# A helical minibinder on a bacterial nucleotidyltransferase domain

The surface this binder covered had a hydrophobic patch on one helix, strands and loops carrying acidic side chains, and a loop with exposed backbone groups. It belonged to a bacterial polymerase beta nucleotidyltransferase domain-containing protein. All structures and binding effects described here were computed, and none was measured.

Target sequence: MTEIIPLKHYHFLGELVSLPFVEAVYLFGSRARGDHRERSDIDLAVFCPSASAQDWLQVLAIVEQADTLLTIDCVRLDAEPENSPLRAAIERDKKVLYER

Starting binder: SRAERRLAKLERSYRQALSPEGRRYLEEIVEELRRLIRGRGEGESYDEFARRVRRSRRIREIFRRARRETPEFPDENLMLRQFLKAMRRVLPAR

Here is the predicted structure of the unmutated complex.
Amino acid sequence: MTEIIPLKHYHFLGELVSLPFVEAVYLFGSRARGDHRERSDIDLAVFCPSASAQDWLQVLAIVEQADTLLTIDCVRLDAEPENSPLRAAIERDKKVLYER
Amino acid sequence: SRAERRLAKLERSYRQALSPEGRRYLEEIVEELRRLIRGRGEGESYDEFARRVRRSRRIREIFRRARRETPEFPDENLMLRQFLKAMRRVLPAR
Repeated sequence: MTEIIPLKHYHFLGELVSLPFVEAVYLFGSRARGDHRERSDIDLAVFCPSASAQDWLQVLAIVEQADTLLTIDCVRLDAEPENSPLRAAIERDKKVLYER
Repeated sequence: SRAERRLAKLERSYRQALSPEGRRYLEEIVEELRRLIRGRGEGESYDEFARRVRRSRRIREIFRRARRETPEFPDENLMLRQFLKAMRRVLPAR
């Protein structure tokens, strides 16, 4: 892992990957591309095809309670249409934070 | 605007958790939040804006209807705290 976001500095990531329905977590956006500013959002794409709606709300609650002043933008990757521009941008830029 | 772009990101995140009925209530909330953003007067600080949002009876009524009709609809406090955190990043402190 080459220092995009040090995993040890974010308790929320540990909480996310402990969820049994979360299969992968990717960083995307400016932080993944390396053109971010210090206060840029943390853009996460979460792959959780077996998650219920309530499971997804659990992900959002973890993110909202994260101990950071930065805004975390959380996208459910498996819910994005296969041909959406957002999904294409995520696939192009993504860096792996977790894969089961 | 930057504020409206952040609101759109929030909407996308919550939309993915909702039934078609829940999404209609989400649209109502988002439209009212957009109205509150666009209704900012010259010089309104983040603190003043946040107070208007927290005191909005229309927002509270939409959440109440949504949770009655769609019990899994997110709690008002969860969504509004996330929204206001995002607004604090783009609105002036004073």

The binder's helix 1 ran from the target's acidic Asp41 and Asp73 to its hydrophobic Trp56, Leu57 and Leu60. The binder's helix 5 lay along the target's Glu64 and the loop that follows. Each trial mutated the best design so far and was compared with it.

## Helix 1 and the hydrophobic patch

Trial 1 made Ser13Thr in helix 1. The serine had rested against the target's Leu60, with hydrogen bonds involving backbone atoms to Trp56 and Cys74. The mutation was predicted to impair binding. No reliable bound arrangement emerged. Threonine keeps the hydroxyl but adds a methyl branch, so space here was probably tight.

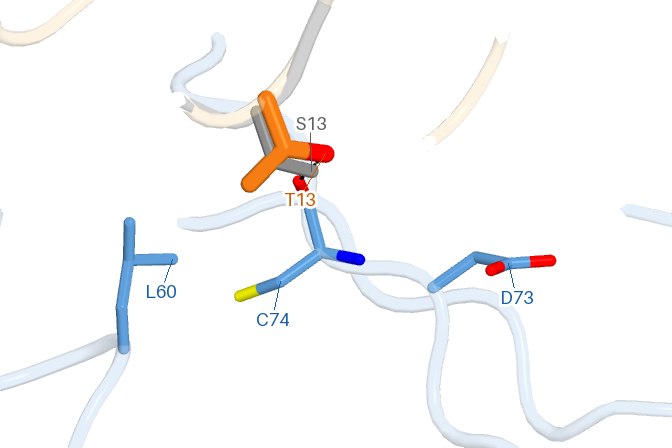
Ser13Thr near the target's Leu60, Asp73 and Cys74, with the old side chain gray, the new one orange and target residues blue. These views use one predicted model apiece and draw its polar contacts as dashes; only those that persist from model to model count as bonds in the text.

Trial 2 introduced Tyr14Ser one position along, where the ring had lain against the target's Leu57 and Leu60. The variant was far less likely to bind, by the model, and could not be placed with confidence. A large ring shields leucines from water, and serine was presumably too small to do so.

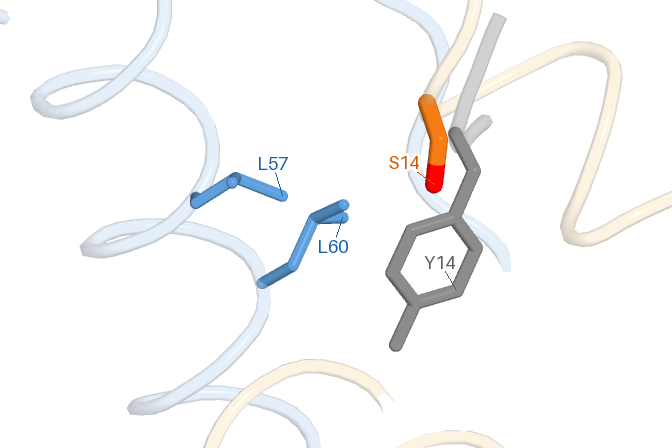
Tyr14Ser beside the target's Leu57 and Leu60.

Trial 3 combined Lys9Ile with Ser13Asp. The lysine had formed a salt bridge with the target's Asp41 and touched Asp73, while the serine sat by Leu60 and Cys74. The pair underperformed badly in silico, leaving the complex uncertain. Removing a positive charge near aspartates could have been responsible, as could putting a larger, charged group in a confined spot.

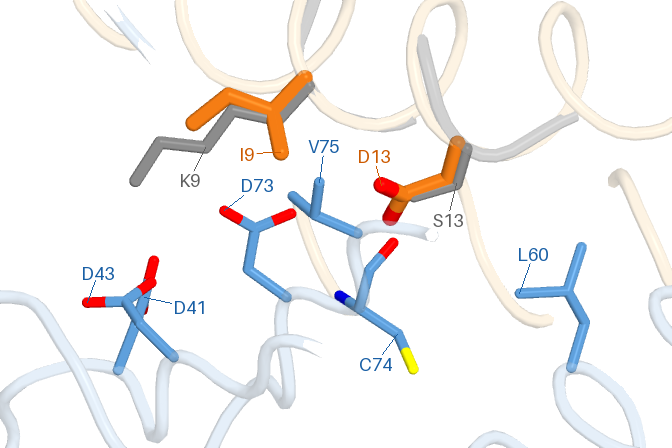
Ser13Asp and Lys9Ile laid onto the earlier design's pose, near the target's Asp41, Leu60, Asp73 and Cys74.

## Helix 5 and the surface around the target's Glu64

Trial 4 tested Lys85Val in helix 5. The lysine had hydrogen bonded to the backbone of the target's Thr68 and leaned on Leu69. The result was inferior by the score. Valine only grazed the target's Leu69 and Leu70, and the binder's Arg6 lost its hydrogen bond to the target's Thr71. Reaching this loop's backbone seemed to need a long hydrogen-bond donor.

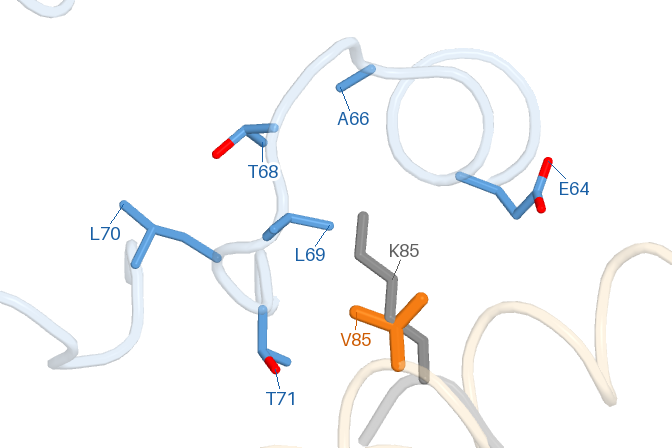
Lys85Val facing the target's Thr68, Leu69 and Leu70.

Trial 5 brought together Gln16Asn, Arg81Thr and Lys85Ala. In helix 1, the glutamine had hydrogen bonded to the target's Arg76 backbone and Glu80. In helix 5, the arginine had paired with the target's Glu64 and the lysine had reached its Thr68. The combination was expected to hurt greatly, and gave no dependable complex. Every replacement shortened a polar side chain, plausibly leaving partners out of reach, but their separate costs were unknown.

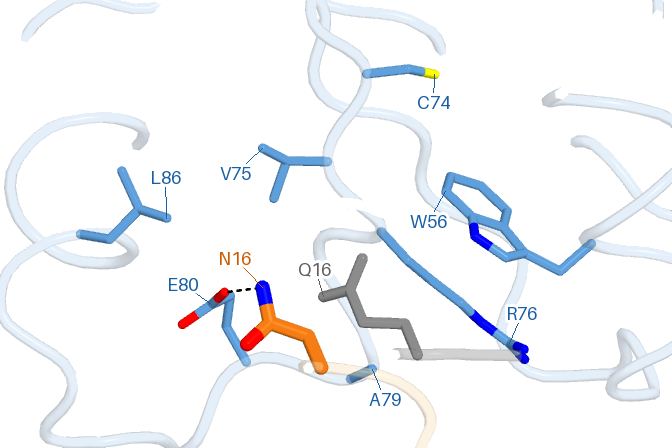
Gln16Asn near the target's Arg76, Ala79 and Glu80.

Trial 6 made Gln82His, at a helix 5 position that had rested against the target's Glu64. It was predicted to improve binding and was carried forward. Histidine kept that contact. The binder's Lys85 left the target's Leu69 and gained a hydrogen bond to the Glu64 backbone, while the binder's Arg89 settled against the target's Arg39. The flat, polar ring may have seated the helix better, though its own contacts did not explain the gain.

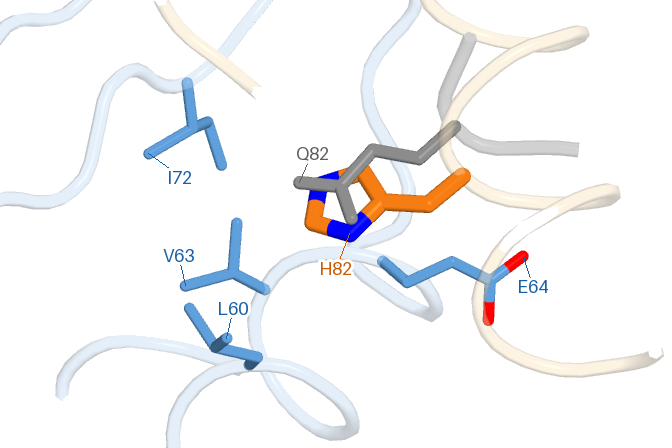
Gln82His beside the target's Leu60, Val63 and Glu64.

## Helix 1 and the acidic side chains

Trial 7 paired Arg12Leu with Tyr14Gly. The arginine had formed a salt bridge with the target's Asp73 and touched Leu86, and the tyrosine had covered Leu57 and Leu60. The variant was far inferior by the score, with no trustworthy placement. Losing the ring again fitted trial 2, although the missing charge and glycine's tendency to loosen helices could also have contributed.

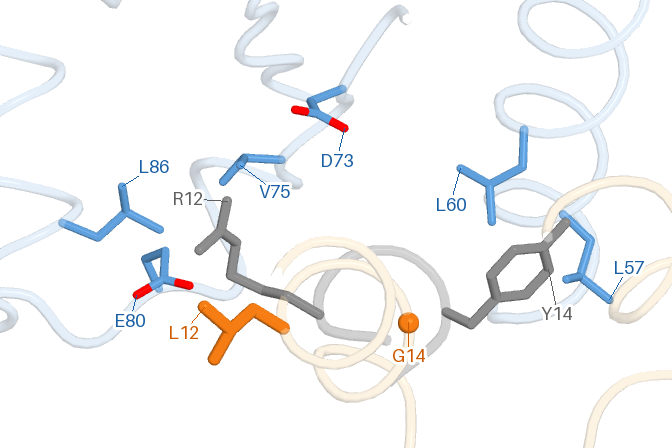
Arg12Leu and Tyr14Gly near the target's Leu57, Leu60, Asp73 and Leu86.

Trial 8 combined Lys9Arg, Arg12Ile and Glu72Phe. The basic residues had paired with the target's Asp41 and Asp73 respectively, while the glutamate, in a binder loop, only brushed the target's Leu57. This design was less likely to bind, by the model. The new arginine paired with the target's Asp73 instead of Asp41, isoleucine kept only the Leu86 contact, and phenylalanine met Gln54. The binder's Ser13 also came away from the target's Leu60. Retaining a positive charge evidently did not guarantee retaining its partner, though no single mutation could be blamed.

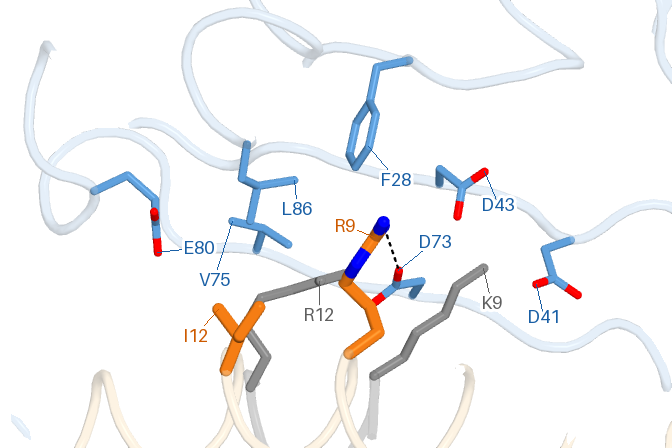
Lys9Arg and Arg12Ile near the target's Asp41, Asp73 and Leu86.

Trial 9 tested Lys9Met alone, replacing the lysine that bridged to the target's Asp41 and touched Asp73. It underperformed in silico. Methionine still touched Asp73 but could not form the salt bridge. The binder's Arg12 gained one with the target's Glu80, while the binder's Ser13 lost contact with the target's Leu60. Since methionine roughly matches lysine in shape, the charged tip probably mattered.

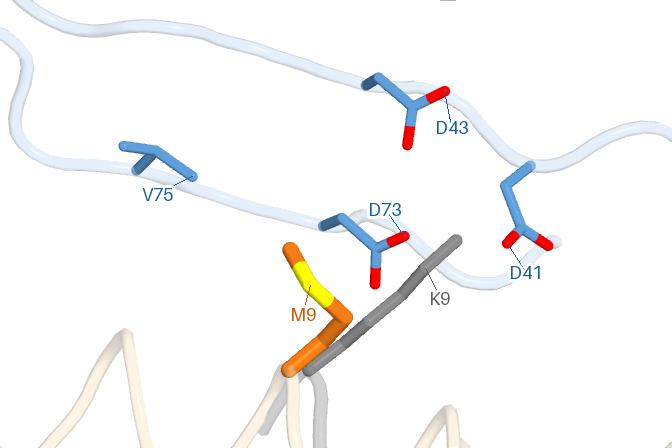
Lys9Met near the target's Asp41, Asp43 and Asp73.

## Across both contact helices

Trial 10 made Ser13Asp, Leu78Ala and Ala86Ile. The serine had adjoined the target's Leu60 and Cys74. In helix 5, the leucine had lain on the target's Ala61 and Glu64, and the alanine had scarcely reached Thr71. The set was predicted to impair binding severely, and its position on the target was unresolved. Aspartate at the binder's position 13 was again a suspect, but lost leucine packing or added isoleucine bulk could have shared the cost.

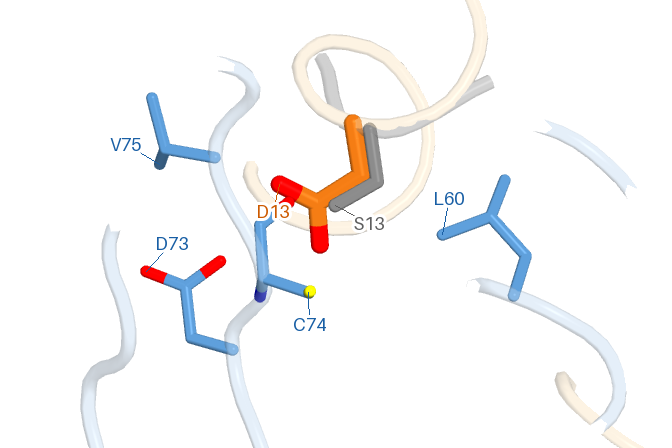
Ser13Asp laid onto the earlier design's pose, near the target's Leu60, Asp73 and Cys74.

Trial 11 introduced Ser13Trp, His82Val and Arg89Glu. The serine had touched the target's Leu60, the histidine its Glu64, and the arginine, in helix 5, had hydrogen bonded to its Arg39 and Leu69 backbone. The variant underperformed by a wide margin in silico, and no convincing complex formed. Tryptophan probably overfilled the serine's space. Glutamate might seem a good match for the target's Arg39, but it cannot donate those hydrogen bonds, and its own effect was not isolated.

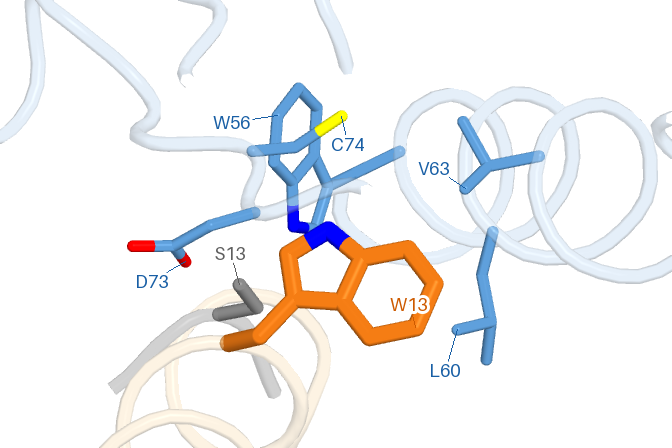
Ser13Trp near the target's Trp56, Leu60 and Cys74.

Trial 12 combined Arg6Leu, Gln16Phe and Leu78Tyr. The arginine, in helix 1, had engaged the target's Asp41 and Thr71, the glutamine its Arg76, Ala79 and Glu80, and the leucine its Ala61 and Glu64. Together they were expected to hurt greatly. The new leucine hardly reached the target, and phenylalanine lay against the target's Trp56, Arg76 and Ala79 without hydrogen bonding. Tyrosine bonded to the target's Leu60 and Ala61 backbone, and the binder's Lys9 gained a salt bridge to the target's Asp43. However, the binder's Ser13, Ala17 and Pro74 lost contacts with the hydrophobic patch, suggesting that the larger rings had shifted the fit.

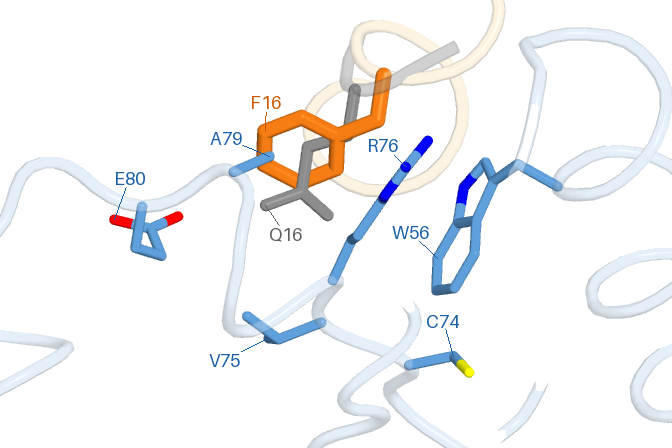
Gln16Phe near the target's Trp56, Arg76, Ala79 and Glu80.

Trial 13 tested Lys9His, Leu78Tyr and Ala86Ser. The original residues had, in turn, paired with the target's Asp41, rested on its Ala61 and Glu64, and skimmed its Thr71. This design was much less likely to bind, by the model, and its placement was uncertain. Short, mostly neutral histidine would be a poor substitute in a salt bridge, but the tyrosine, shared with trial 12, was also a possible cause.

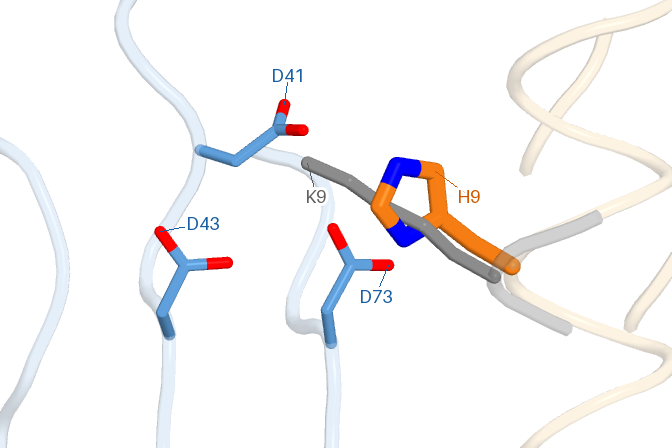
Lys9His near the target's Asp41, Asp43 and Asp73.

## The binder's loop and the ends of the interface

Trial 14 made Pro71Glu in the loop before helix 5 and Met79Phe within that helix. Neither residue had been in lasting contact with the target. The pair was superior by the score, and both mutations were kept. The replacements made no lasting contact either, but the binder's Glu72 now touched the target's Ala53. A change in loop shape or internal packing was plausible, and the credit could not be divided.

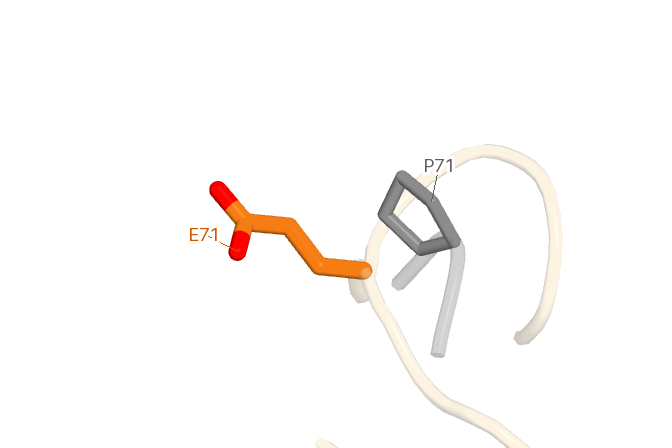
Pro71Glu, with no target residue close enough to be drawn.

Trial 15 introduced Arg6Glu, Lys9Gln and Gln16Arg. The arginine and lysine had both paired with the target's Asp41, and the glutamine had bonded to its Arg76 backbone and Glu80. The mutations were predicted to impair binding severely, and no reliable complex was found. Together they probably turned attraction to Asp41 into repulsion, while also placing a positive charge beside the target's Arg76.

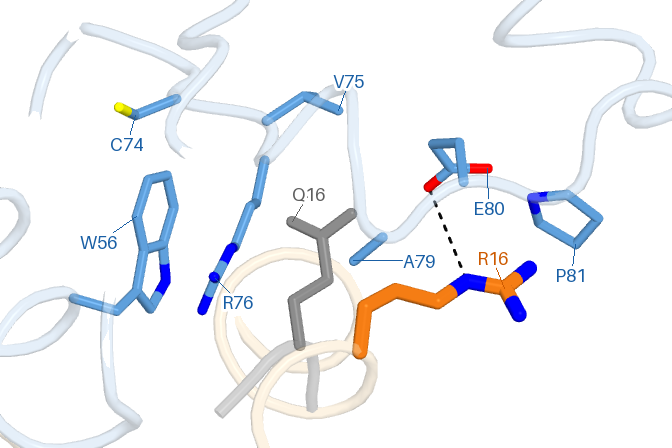
Gln16Arg near the target's Arg76, Ala79 and Glu80.

Trial 16 combined Arg12Tyr, Ala17Phe and Glu72Asp. The arginine had engaged the target's Asp73 and Leu86, the alanine in helix 1 its Trp56 and Leu57, and the glutamate its Ala53. The result was far inferior by the score. Tyrosine traded the Asp73 salt bridge for a hydrogen bond to the target's Glu80, phenylalanine added contact with Ala53, and aspartate retained it. The binder's Lys9 took up pairing with the target's Asp73, but its Ser13 and Gln16 came away from the target's Leu60 and Ala79 respectively. The extra bulk may have propped helix 1 off the surface.

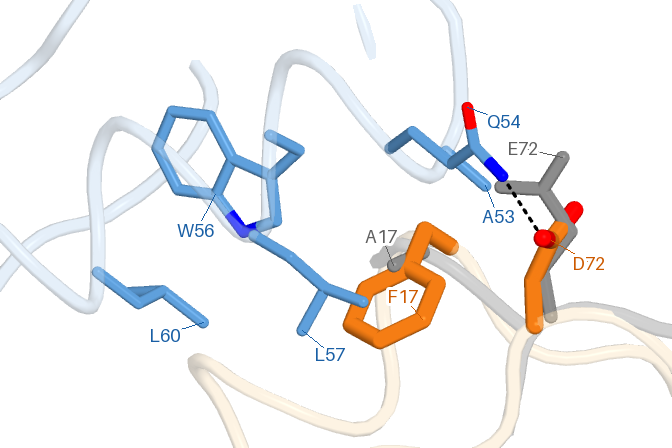
Ala17Phe and Glu72Asp near the target's Ala53, Trp56 and Leu57.

Trial 17 made Arg6Gln, Glu11Ser and Asp75Ser. The arginine had bridged to the target's Asp41 and hydrogen bonded to Thr71. The glutamate in helix 1 and the aspartate in the loop had no persistent target partners. The variant outperformed the best design so far in silico, and all three mutations were carried forward. Glutamine hydrogen bonded to the target's Asp41, and the serines stayed clear of the target. The binder's Arg89 now reached the target's Asp41, Leu70 and Thr71, although the binder's Leu78 left the target's Glu64. One arginine had apparently taken over from another, but removing negative charges opposite an acidic surface might also have helped.

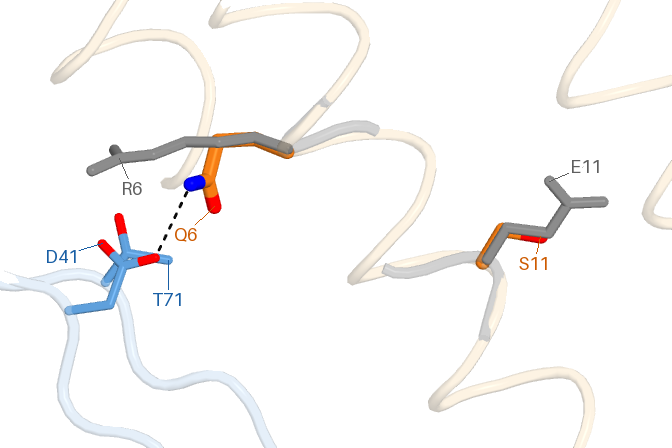
Arg6Gln and Glu11Ser, with the target's Asp41 and Thr71.

Trial 18 tested Glu72Arg in the loop, where the glutamate had come to rest against the target's Ala53 and Gln54. The mutation was expected to hurt. Arginine kept only the Gln54 contact. Helix 5 gained some packing, but the binder's Gln16 and Ala17 lost contact with the target's Val75 and Ala53 respectively. No salt bridge was involved, so the longer side chain may simply have disturbed the local fit.

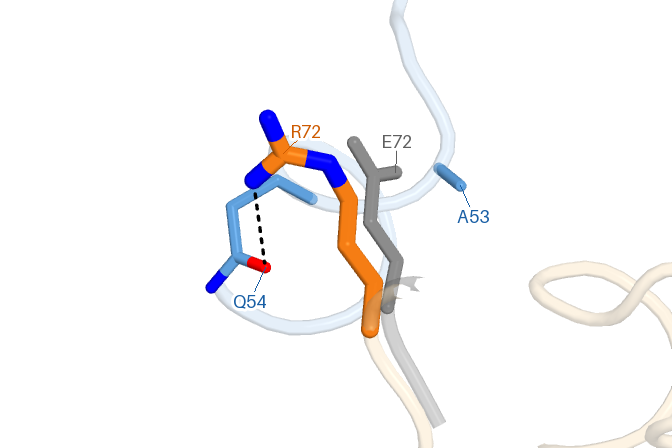
Glu72Arg beside the target's Ala53 and Gln54.

Trial 19 made Pro92Glu in the binder's tail, which had no regular contact with the target at this position. Predicted binding was essentially unchanged, and the mutation was not kept. Glutamate also stayed away from the target, which probably explained the indifference, although the binder's His82 gained a contact with the target's Val63.

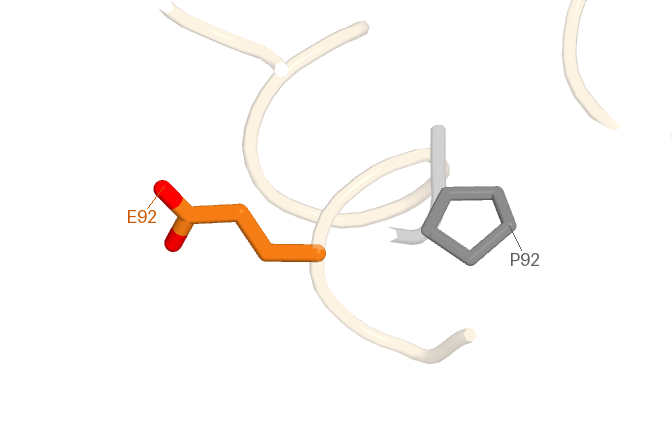
Pro92Glu, with no target residue near enough to be drawn.

## The whole interface

The best design overall came from trial 17 and carried Arg6Gln, Glu11Ser, Pro71Glu, Asp75Ser, Met79Phe and Gln82His. It was far superior to the start by the score, with a confidently predicted interface.

Final binder: SRAERQLAKLSRSYRQALSPEGRRYLEEIVEELRRLIRGRGEGESYDEFARRVRRSRRIREIFRRARRETEEFPSENLFLRHFLKAMRRVLPAR

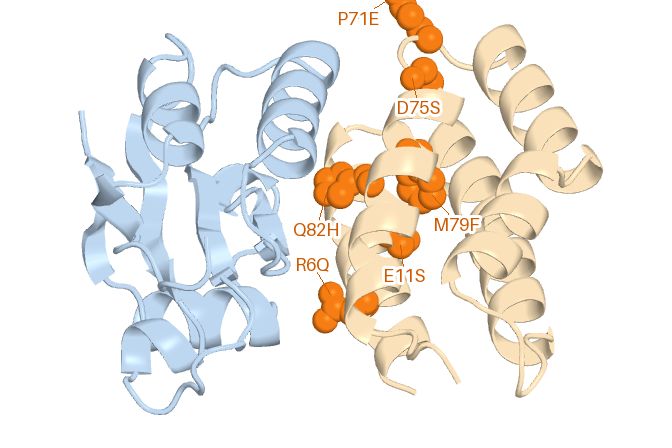
The final complex, with the target pale blue, the binder pale orange and side chains that differ from the start as orange spheres.

At the target's hydrophobic patch, the predictions favored a small serine at binder position 13 and a large ring at 14, covering Leu57 and Leu60. Alanine at 17 and leucine at 78 completed the packing, though these were only changed alongside other mutations.

For the target's acidic residues, they favored lysine at binder position 9, facing Asp41. The best design also used arginines at 12, 81 and 89 for the target's Asp73, Glu64 and Asp41, and neutral glutamine sufficed at 6. Exposed target backbone appeared to suit long hydrogen-bond donors, most clearly Lys85 and more tentatively Gln16. The model preferred histidine to glutamine at binder position 82, and glutamate to arginine at 72.

The changes to avoid, on these predictions, were enlarging the binder's Ser13, shrinking Tyr14, removing the charge of Lys9 and shortening Lys85. New aromatic rings at binder positions 16, 17 and 78 also called for caution, since the contacts they gained were accompanied by lost packing nearby.